# A nanobody on a bacterial MarR-family regulator, one replacement at a time

The target is a DNA-binding transcriptional regulator of the MarR family from the bacterium Hungatella, and the sequence used here may be one domain of it. The binder is a nanobody, a single antibody domain of 126 residues that reaches its target mainly through three loops, CDR1, CDR2 and CDR3. Every structure and every outcome below is computed; nothing has been tested at the bench. Residues are numbered sequentially along each chain shown, not by an antibody scheme.

Target sequence: MYESNIIWLLKQLNISLDQYGREEMKDEDITPSQGWVLNYLFSCGEQAKYATDIHAESGISRAAISSILKGLKKGGYIEMRAVSGDDRKKGITLTAKAYRAREMIESVLKRQMERLCSGLSGEELELFTYTLNRMISNIKTDCVKEE

Starting design: QVQLVESGGGSVQAGGSLRLSCAASGNTSRLHTMGWFRQAPGKEREGVAALSKLWFFTYYADSVKGRFTVSLDNAKNTVYLQMNSLKPEDTALYYCAAVTRYSGDSAIPEEDVDYWGQGTQVTVSA

Predicted complex (target, then binder):
């Protein structure tokens, strides 16, 4: 049990997922985290979206979200405009380039999930998910806020 | 222990639009996917559209693809169905549905649905 080094295994899994996702999205110059954020934005319909909404939805740090959004803007997938009267709060809109890439992004993320779960039964996945959620709850601290 | 409440149904002429809403309440933290089914008179209930809450994967039945759009407001635990270019064959009782487990595919099998709404009627006249 302790000899399996659960913490090290979780780190190895995360590194492997990142490497796999970067290779799968290499031709589109989109990271897996960027793909998730684009899918979130697609799911919101016509609602105004801000970086704070992404943080609230994902739990990803504000610094990491800022980096993800900067990359998406540089890649031409989003635009960011100041909200009237509040320069700190910038609305996020999807570009035509993002909509053209939507099906590819969803397909890559689905394939990643399928590969991760390959050969696992539904029962194994349910137990693993339950156990992970318990571990997250056991280690979770109070909300960590960043500007 | 999850309740689903639909709204937005009604009558409209062919070519018109309606927007359905489904608000989830109760222990919603376990919901994985929310979506819509419909049942026309004398027909079996069929899946229409679905959206996963974590990865935002979508599903649409071929008969509605391009006309219907599913969207989600996780802060309000509310899923929407924007129905455009409505046809008389879209007339049905529309049900909100939710599942608590990953099914691996974008479609929700009816047998896997954990929670159903009461249904809201959509009527499209020629």

In the starting model, CDR2 supplies most of the interface. Three aromatic residues sit side by side there. W55 lies against the target's W36, L109 and M113, and its backbone hydrogen-bonds to N39. F56 packs against W36, N39, Y40, S43 and E57, while F57 covers E106, L109 and K110. Around them, L51 touches S43, and the backbones of L54 and T58 hydrogen-bond to W36 and E106. The framework adds a backbone pairing between L72 and S43, plus a hydrogen bond from N74 to E57. CDR3 contributes one contact, Y102 against M113. The surface being covered is mostly helical, with greasy residues set among charged ones.

Each variant below is compared with the reference, meaning the best design so far. A variant that is predicted to improve on it becomes the new reference; otherwise the reference stays.

1. What happens if two of the CDR2 aromatics become histidines, W55H and F57H together? In the reference, W55 packs on W36, L109 and M113 and makes a backbone hydrogen bond to N39, while F57 packs on E106, L109 and K110. Histidine keeps a ring, but a smaller and more polar one. Prediction: the variant scores far below the reference, which stays in place. The model no longer settles on a reliable placement for the binder, so no new contacts can be read. A likely reason is that two polar rings give up too much greasy surface, though the pair cannot show which replacement matters more.

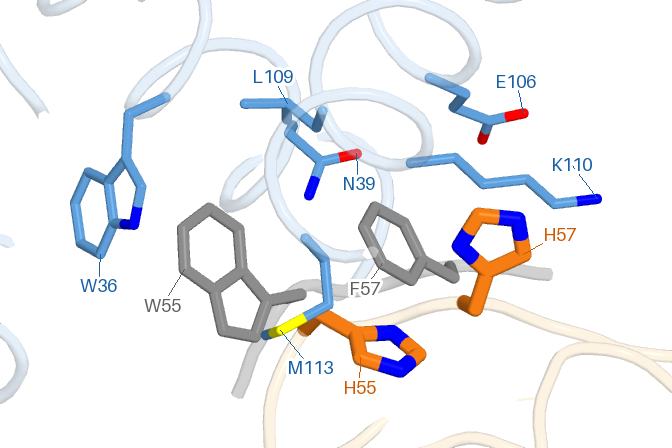
Close-up of W55H and F57H near the target's W36, N39, E106, L109, K110 and M113, with the old side chains in gray, the new ones in orange and the target's residues in blue. Dashes in these pictures mark polar contacts in a single prediction; only those that persist from model to model count as bonds in the text.

2. Can a bare spot in CDR3 be put to use? G104 has no side chain beyond a hydrogen and makes no steady contact with the target. The replacement is G104I, which puts a branched, greasy side chain there. Prediction: the effect is strongly positive, and G104I is carried forward into the new reference. I104 now packs on M113, E114 and C117. Elsewhere, F57 also reaches W36, the backbone of F56 hydrogen-bonds to N39 and that of L72 to Q47, while L54 loses its hydrogen bond to W36, F56 its packing on W36, and Y102 its contact with M113. The gain probably comes from greasy surface covering M113 and C117, where glycine offered nothing.

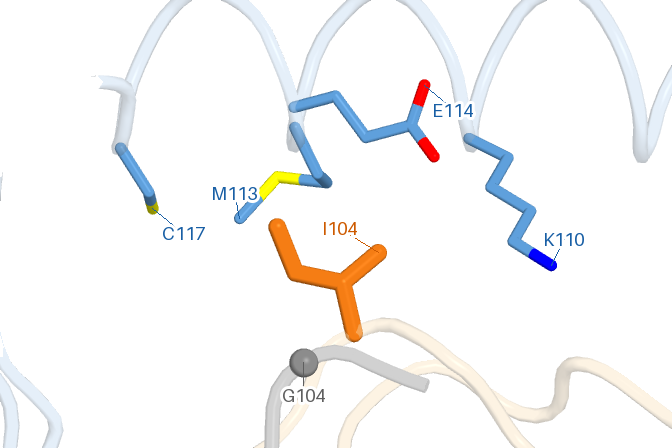
Close-up of G104I beside the target's K110, M113, E114 and C117.

3. Does a larger aromatic at position 57 work alongside a polar residue at 104? This variant combines F57W with I104N. In the reference, F57 packs on W36, E106, L109, K110 and M113, and I104 packs on M113, E114 and C117. Prediction: it is expected to bind far worse, and the reference is kept. Once again the model finds no dependable placement, so the fate of the individual contacts is unknown. Swapping greasy I104 for polar asparagine may well contribute, but the two replacements came together and neither can be blamed alone.

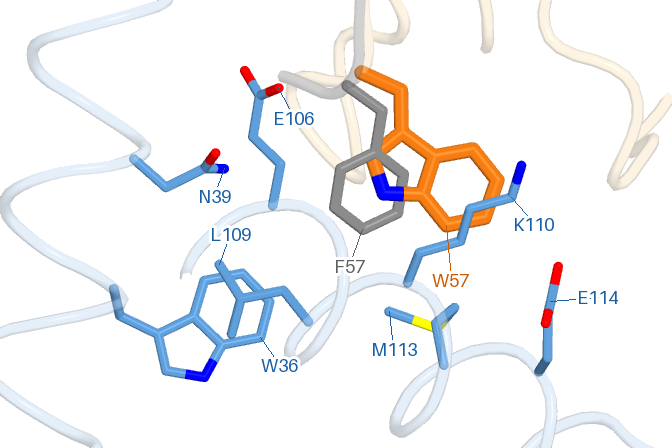
Close-up of F57W, with the target's W36, N39, E106, L109, K110, M113 and E114 drawn.

4. Is the ring of F56 needed, or would any greasy side chain do? F56 packs on N39, Y40, S43 and E57, and its backbone hydrogen-bonds to N39. F56M swaps the flat ring for a flexible, unbranched chain that is still largely greasy. Prediction: the variant scores far below the reference, which does not change. M56 keeps the backbone hydrogen bond to N39 but packs only on S43. Its neighbors suffer too: W55 loses its packing on W36, F57 its packing on E106, and T58 its backbone hydrogen bond to E106. The likely reason is that methionine cannot replace the broad, flat face of the aromatic ring.

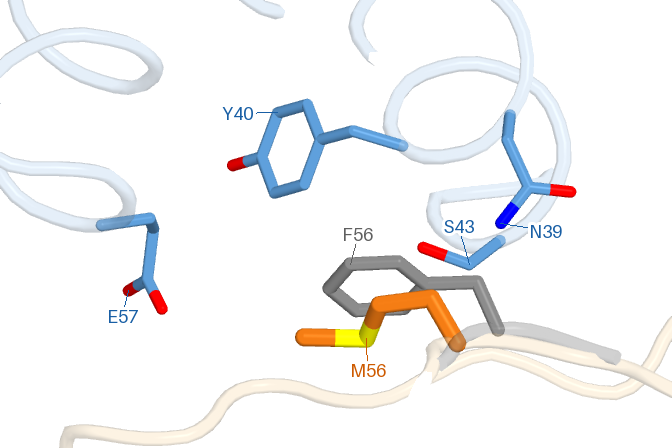
Close-up of F56M among the target's N39, Y40, S43 and E57.

5. How much does the ring at position 57 contribute by itself? F57 lies across W36, E106, L109, K110 and M113. F57T leaves a small side chain that carries a hydroxyl group. Prediction: the effect is plainly negative, though less severe than for F56M, and the reference stands. T57 makes only slight contact with N39 and E106. F56 no longer packs on E57, and T58 loses both of its hydrogen bonds to E106. Threonine is probably too small to cover the greasy patch that phenylalanine fills.

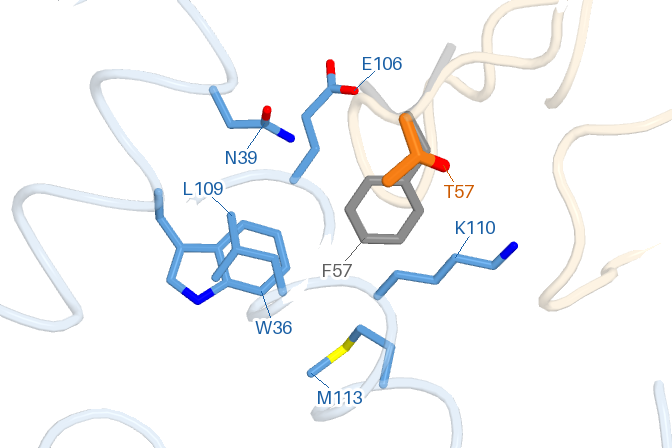
Close-up of F57T facing the target's W36, N39, E106, L109, K110 and M113.

6. Position 104 sits near both greasy and charged residues, so could a long polar side chain serve there? I104 packs on M113, E114 and C117, and the replacement is I104Q. Prediction: this variant is modelled as a far weaker binder, so I104 stays in the reference. Q104 still packs on E114 but gives up M113 and C117. F56 regains W36 but loses its backbone hydrogen bond to N39, F57 lets go of W36, and the salt bridge between the binder's D105 and the target's K110 disappears. A polar side chain is likely a poor match for the greasy part of this site.

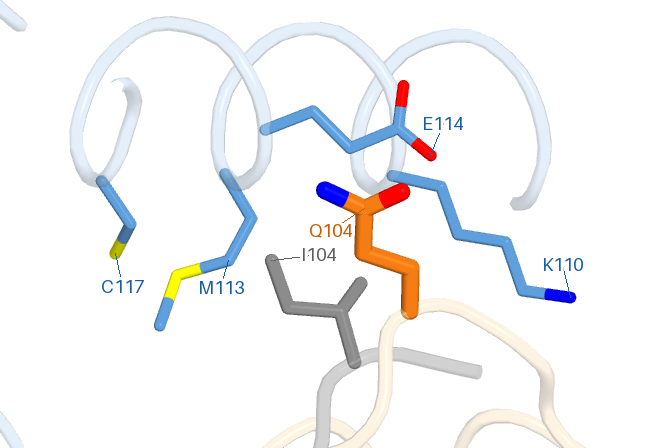
Close-up of I104Q next to the target's K110, M113, E114 and C117.

7. Can W55 shrink to a tyrosine while its CDR3 neighbor D105 loses its charge? W55 packs on W36 and M113 and makes a backbone hydrogen bond to N39, and D105 forms a salt bridge with K110. The replacements are W55Y and D105S. Prediction: the pair is predicted to bind better, a plain gain, and both replacements move into the reference. Y55 keeps every contact listed for W55, while S105 has no steady contact with the target. The contacts do not explain the improvement, since one salt bridge is lost and nothing visible replaces it. Which replacement helps, or whether both do, remains open.

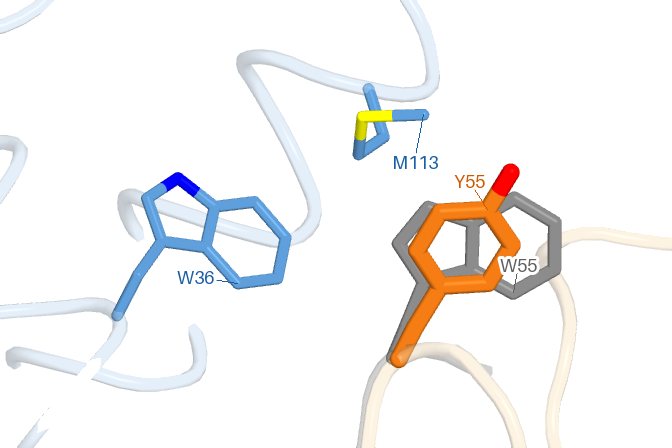
Close-up of W55Y against the target's W36 and M113.

8. Do residues that stay clear of the target matter? L31 in CDR1 and A107 in CDR3 both lack steady contacts. This variant carries L31I, a near-identical greasy swap, and A107E, which adds a negative charge. Prediction: it scores about level with the reference, which is retained. Neither new side chain gains a steady contact. The hydrogen bond from the binder's Y102 to T129 drops out, yet the predicted ranking hardly moves, so that bond may count for little.

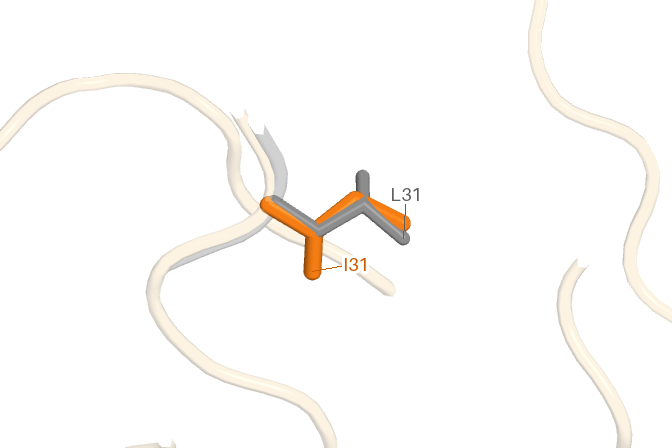
Close-up of L31I, with no target residue close enough to be drawn.

9. What if A107E is paired with a change at a different quiet position? V99 in CDR3 makes no steady contact either, and V99T trades a methyl group for a hydroxyl at nearly the same size. Prediction: there is no meaningful change, and the reference remains as it was. T99 and E107 both stay away from the target, and Y102 again loses its hydrogen bond to T129. The simplest reading is that neither position takes a direct part in the interface.

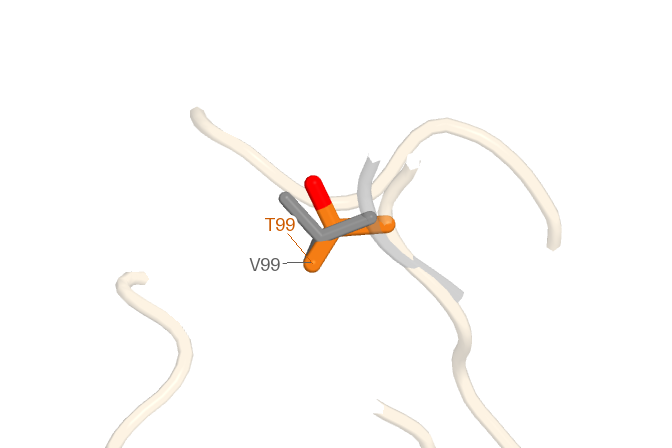
Close-up of V99T, with no target residue close enough to be drawn.

10. Can the interface do without a charge in CDR1 and a ring in CDR2? R30 forms a salt bridge with E126, and Y55 packs on W36 and M113 while its backbone hydrogen-bonds to N39. The variant combines R30Y and Y55S. Prediction: the effect is strongly negative, and both original residues are kept. Y30 has no steady contact, and S55 retains only the backbone hydrogen bond. F57 picks up N39 but drops M113, S71 gains C44, and T58 loses both hydrogen bonds to E106. The loss of a salt bridge and of an aromatic surface both fit the decline, but their shares cannot be separated.

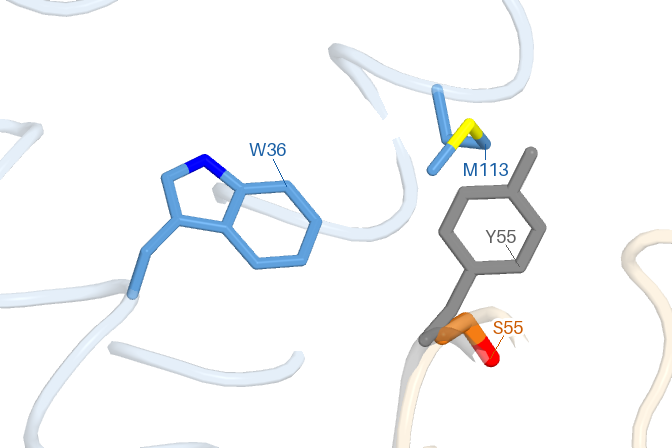
Close-up of Y55S near the target's W36 and M113.

11. Is there something to gain at S52, a CDR2 residue with no steady contact? S52N offers a somewhat larger polar side chain. Prediction: the variant ranks about equal to the reference, so S52 stays. N52 makes no steady contact either, which is probably why so little changes.

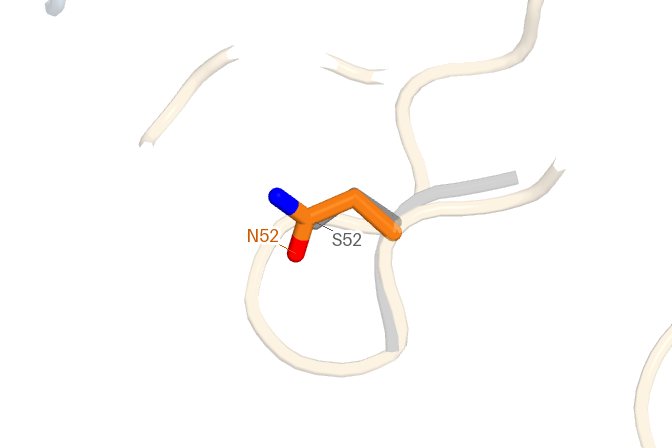
Close-up of S52N, with no target residue close enough to be drawn.

12. Would arginine do more than lysine at position 53? K53 only grazes E57, and K53R keeps the positive charge on a different head group. Prediction: the two designs are nearly indistinguishable, and K53 is retained. R53 grazes E57 just as lightly. With the charge and the contact both preserved, a flat result is unsurprising.

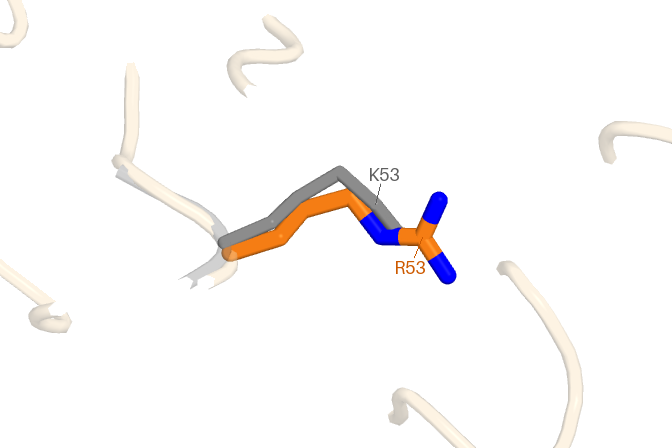
Close-up of K53R, with no target residue close enough to be drawn.

13. Do two quiet replacements add up to anything? K53R returns here with V99T, so one residue lightly touches E57 and the other has no steady contact. Prediction: the computed ranking is again about the same, and the reference does not move. R53 keeps its faint touch on E57 and T99 remains unengaged, so the pair gives the interface little new to work with.

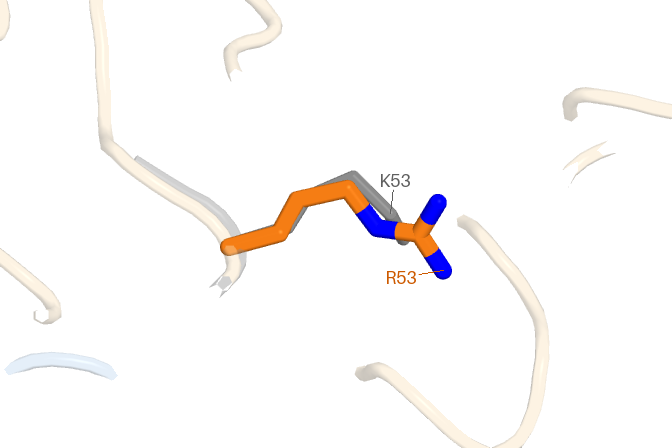
Close-up of K53R in the variant that also carries V99T, with no target residue close enough to be drawn.

14. What does A107E do without a partner? A107 has no steady contact, and the replacement adds a longer, negatively charged side chain. Prediction: the variant scores neither clearly above nor clearly below the reference, and A107 stays. E107 finds no steady partner on the target, so the added charge probably has little to act on.

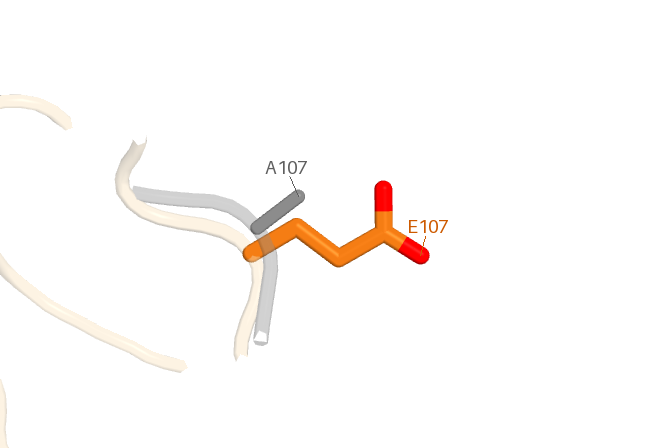
Close-up of A107E, with no target residue close enough to be drawn.

15. Can the center of CDR2 take a positive charge beside a bigger ring? Y55 packs on W36 and M113 with a backbone hydrogen bond to N39, and F56 packs on N39, Y40, S43 and E57 with its own backbone hydrogen bond to N39. The variant is Y55K with F56W. Prediction: it is expected to bind far worse, and the reference is left unchanged. The model gives no trustworthy placement, so the new contacts are unknown. A charged, ringless side chain suits the greasy surface of W36 and M113 poorly, but the wider ring at 56 could be equally at fault.

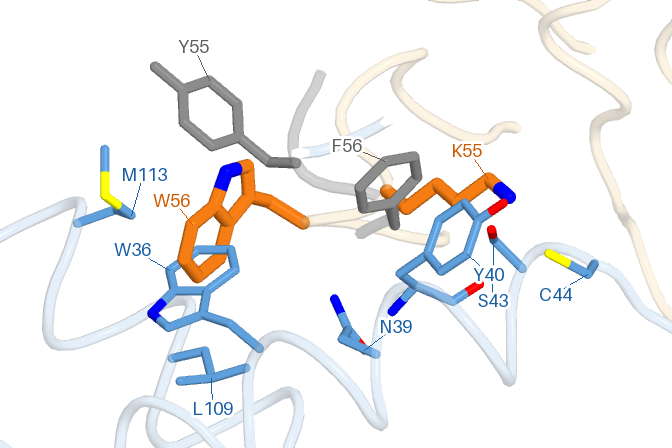
Close-up of Y55K and F56W laid onto the earlier design's pose, with the target's W36, N39, Y40, S43, C44, L109 and M113 drawn.

The best design overall is therefore the starting nanobody with G104I, W55Y and D105S. It is predicted to bind far better than the start, and confidence in its modelled interface is moderate.

Best design: QVQLVESGGGSVQAGGSLRLSCAASGNTSRLHTMGWFRQAPGKEREGVAALSKLYFFTYYADSVKGRFTVSLDNAKNTVYLQMNSLKPEDTALYYCAAVTRYSISSAIPEEDVDYWGQGTQVTVSA

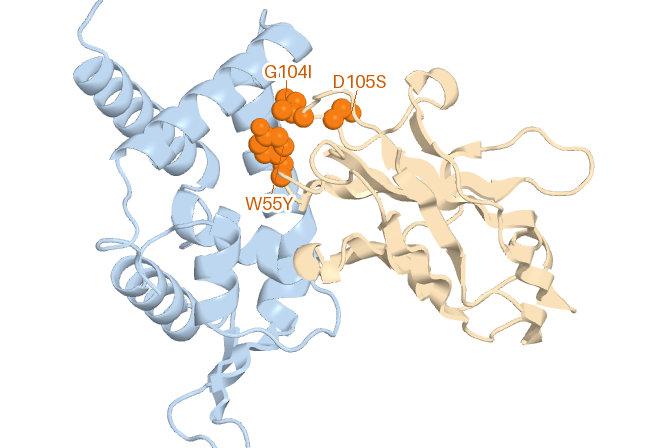
The whole complex, with the target in pale blue, the binder in pale orange and the side chains that differ from the start shown as orange spheres.

What does this target want from a binder? The predictions favor a greasy, largely aromatic CDR2 laid over the helices, with a greasy anchor from CDR3 beside it.

Position 56 favors phenylalanine, which packs on N39, Y40, S43 and E57; methionine alone is predicted to be much worse. Position 57 also favors phenylalanine, over W36, E106, L109, K110 and M113, and threonine alone is a clear step down. Tryptophan at either position appeared only in failing pairs, so its own effect is unsettled. Position 55 works with tryptophan or tyrosine against W36 and M113. Histidine, serine and lysine there all accompanied large predicted losses, but always with a second replacement.

Position 104 favors isoleucine over M113, E114 and C117. Glycine leaves that surface uncovered, and glutamine reaches only E114. Asparagine also fared badly, though alongside F57W.

The charged contacts are less certain. The salt bridge from R30 to E126 is worth keeping as a precaution, while the one from D105 to K110 seems dispensable, at least when W55Y is present. The replacements tried at positions 31, 52, 53, 99 and 107 hardly matter to the predictions, so they offer room for change more than a route to stronger binding. The main thing to avoid is putting small or polar side chains where the binder covers W36, L109, M113 and C117.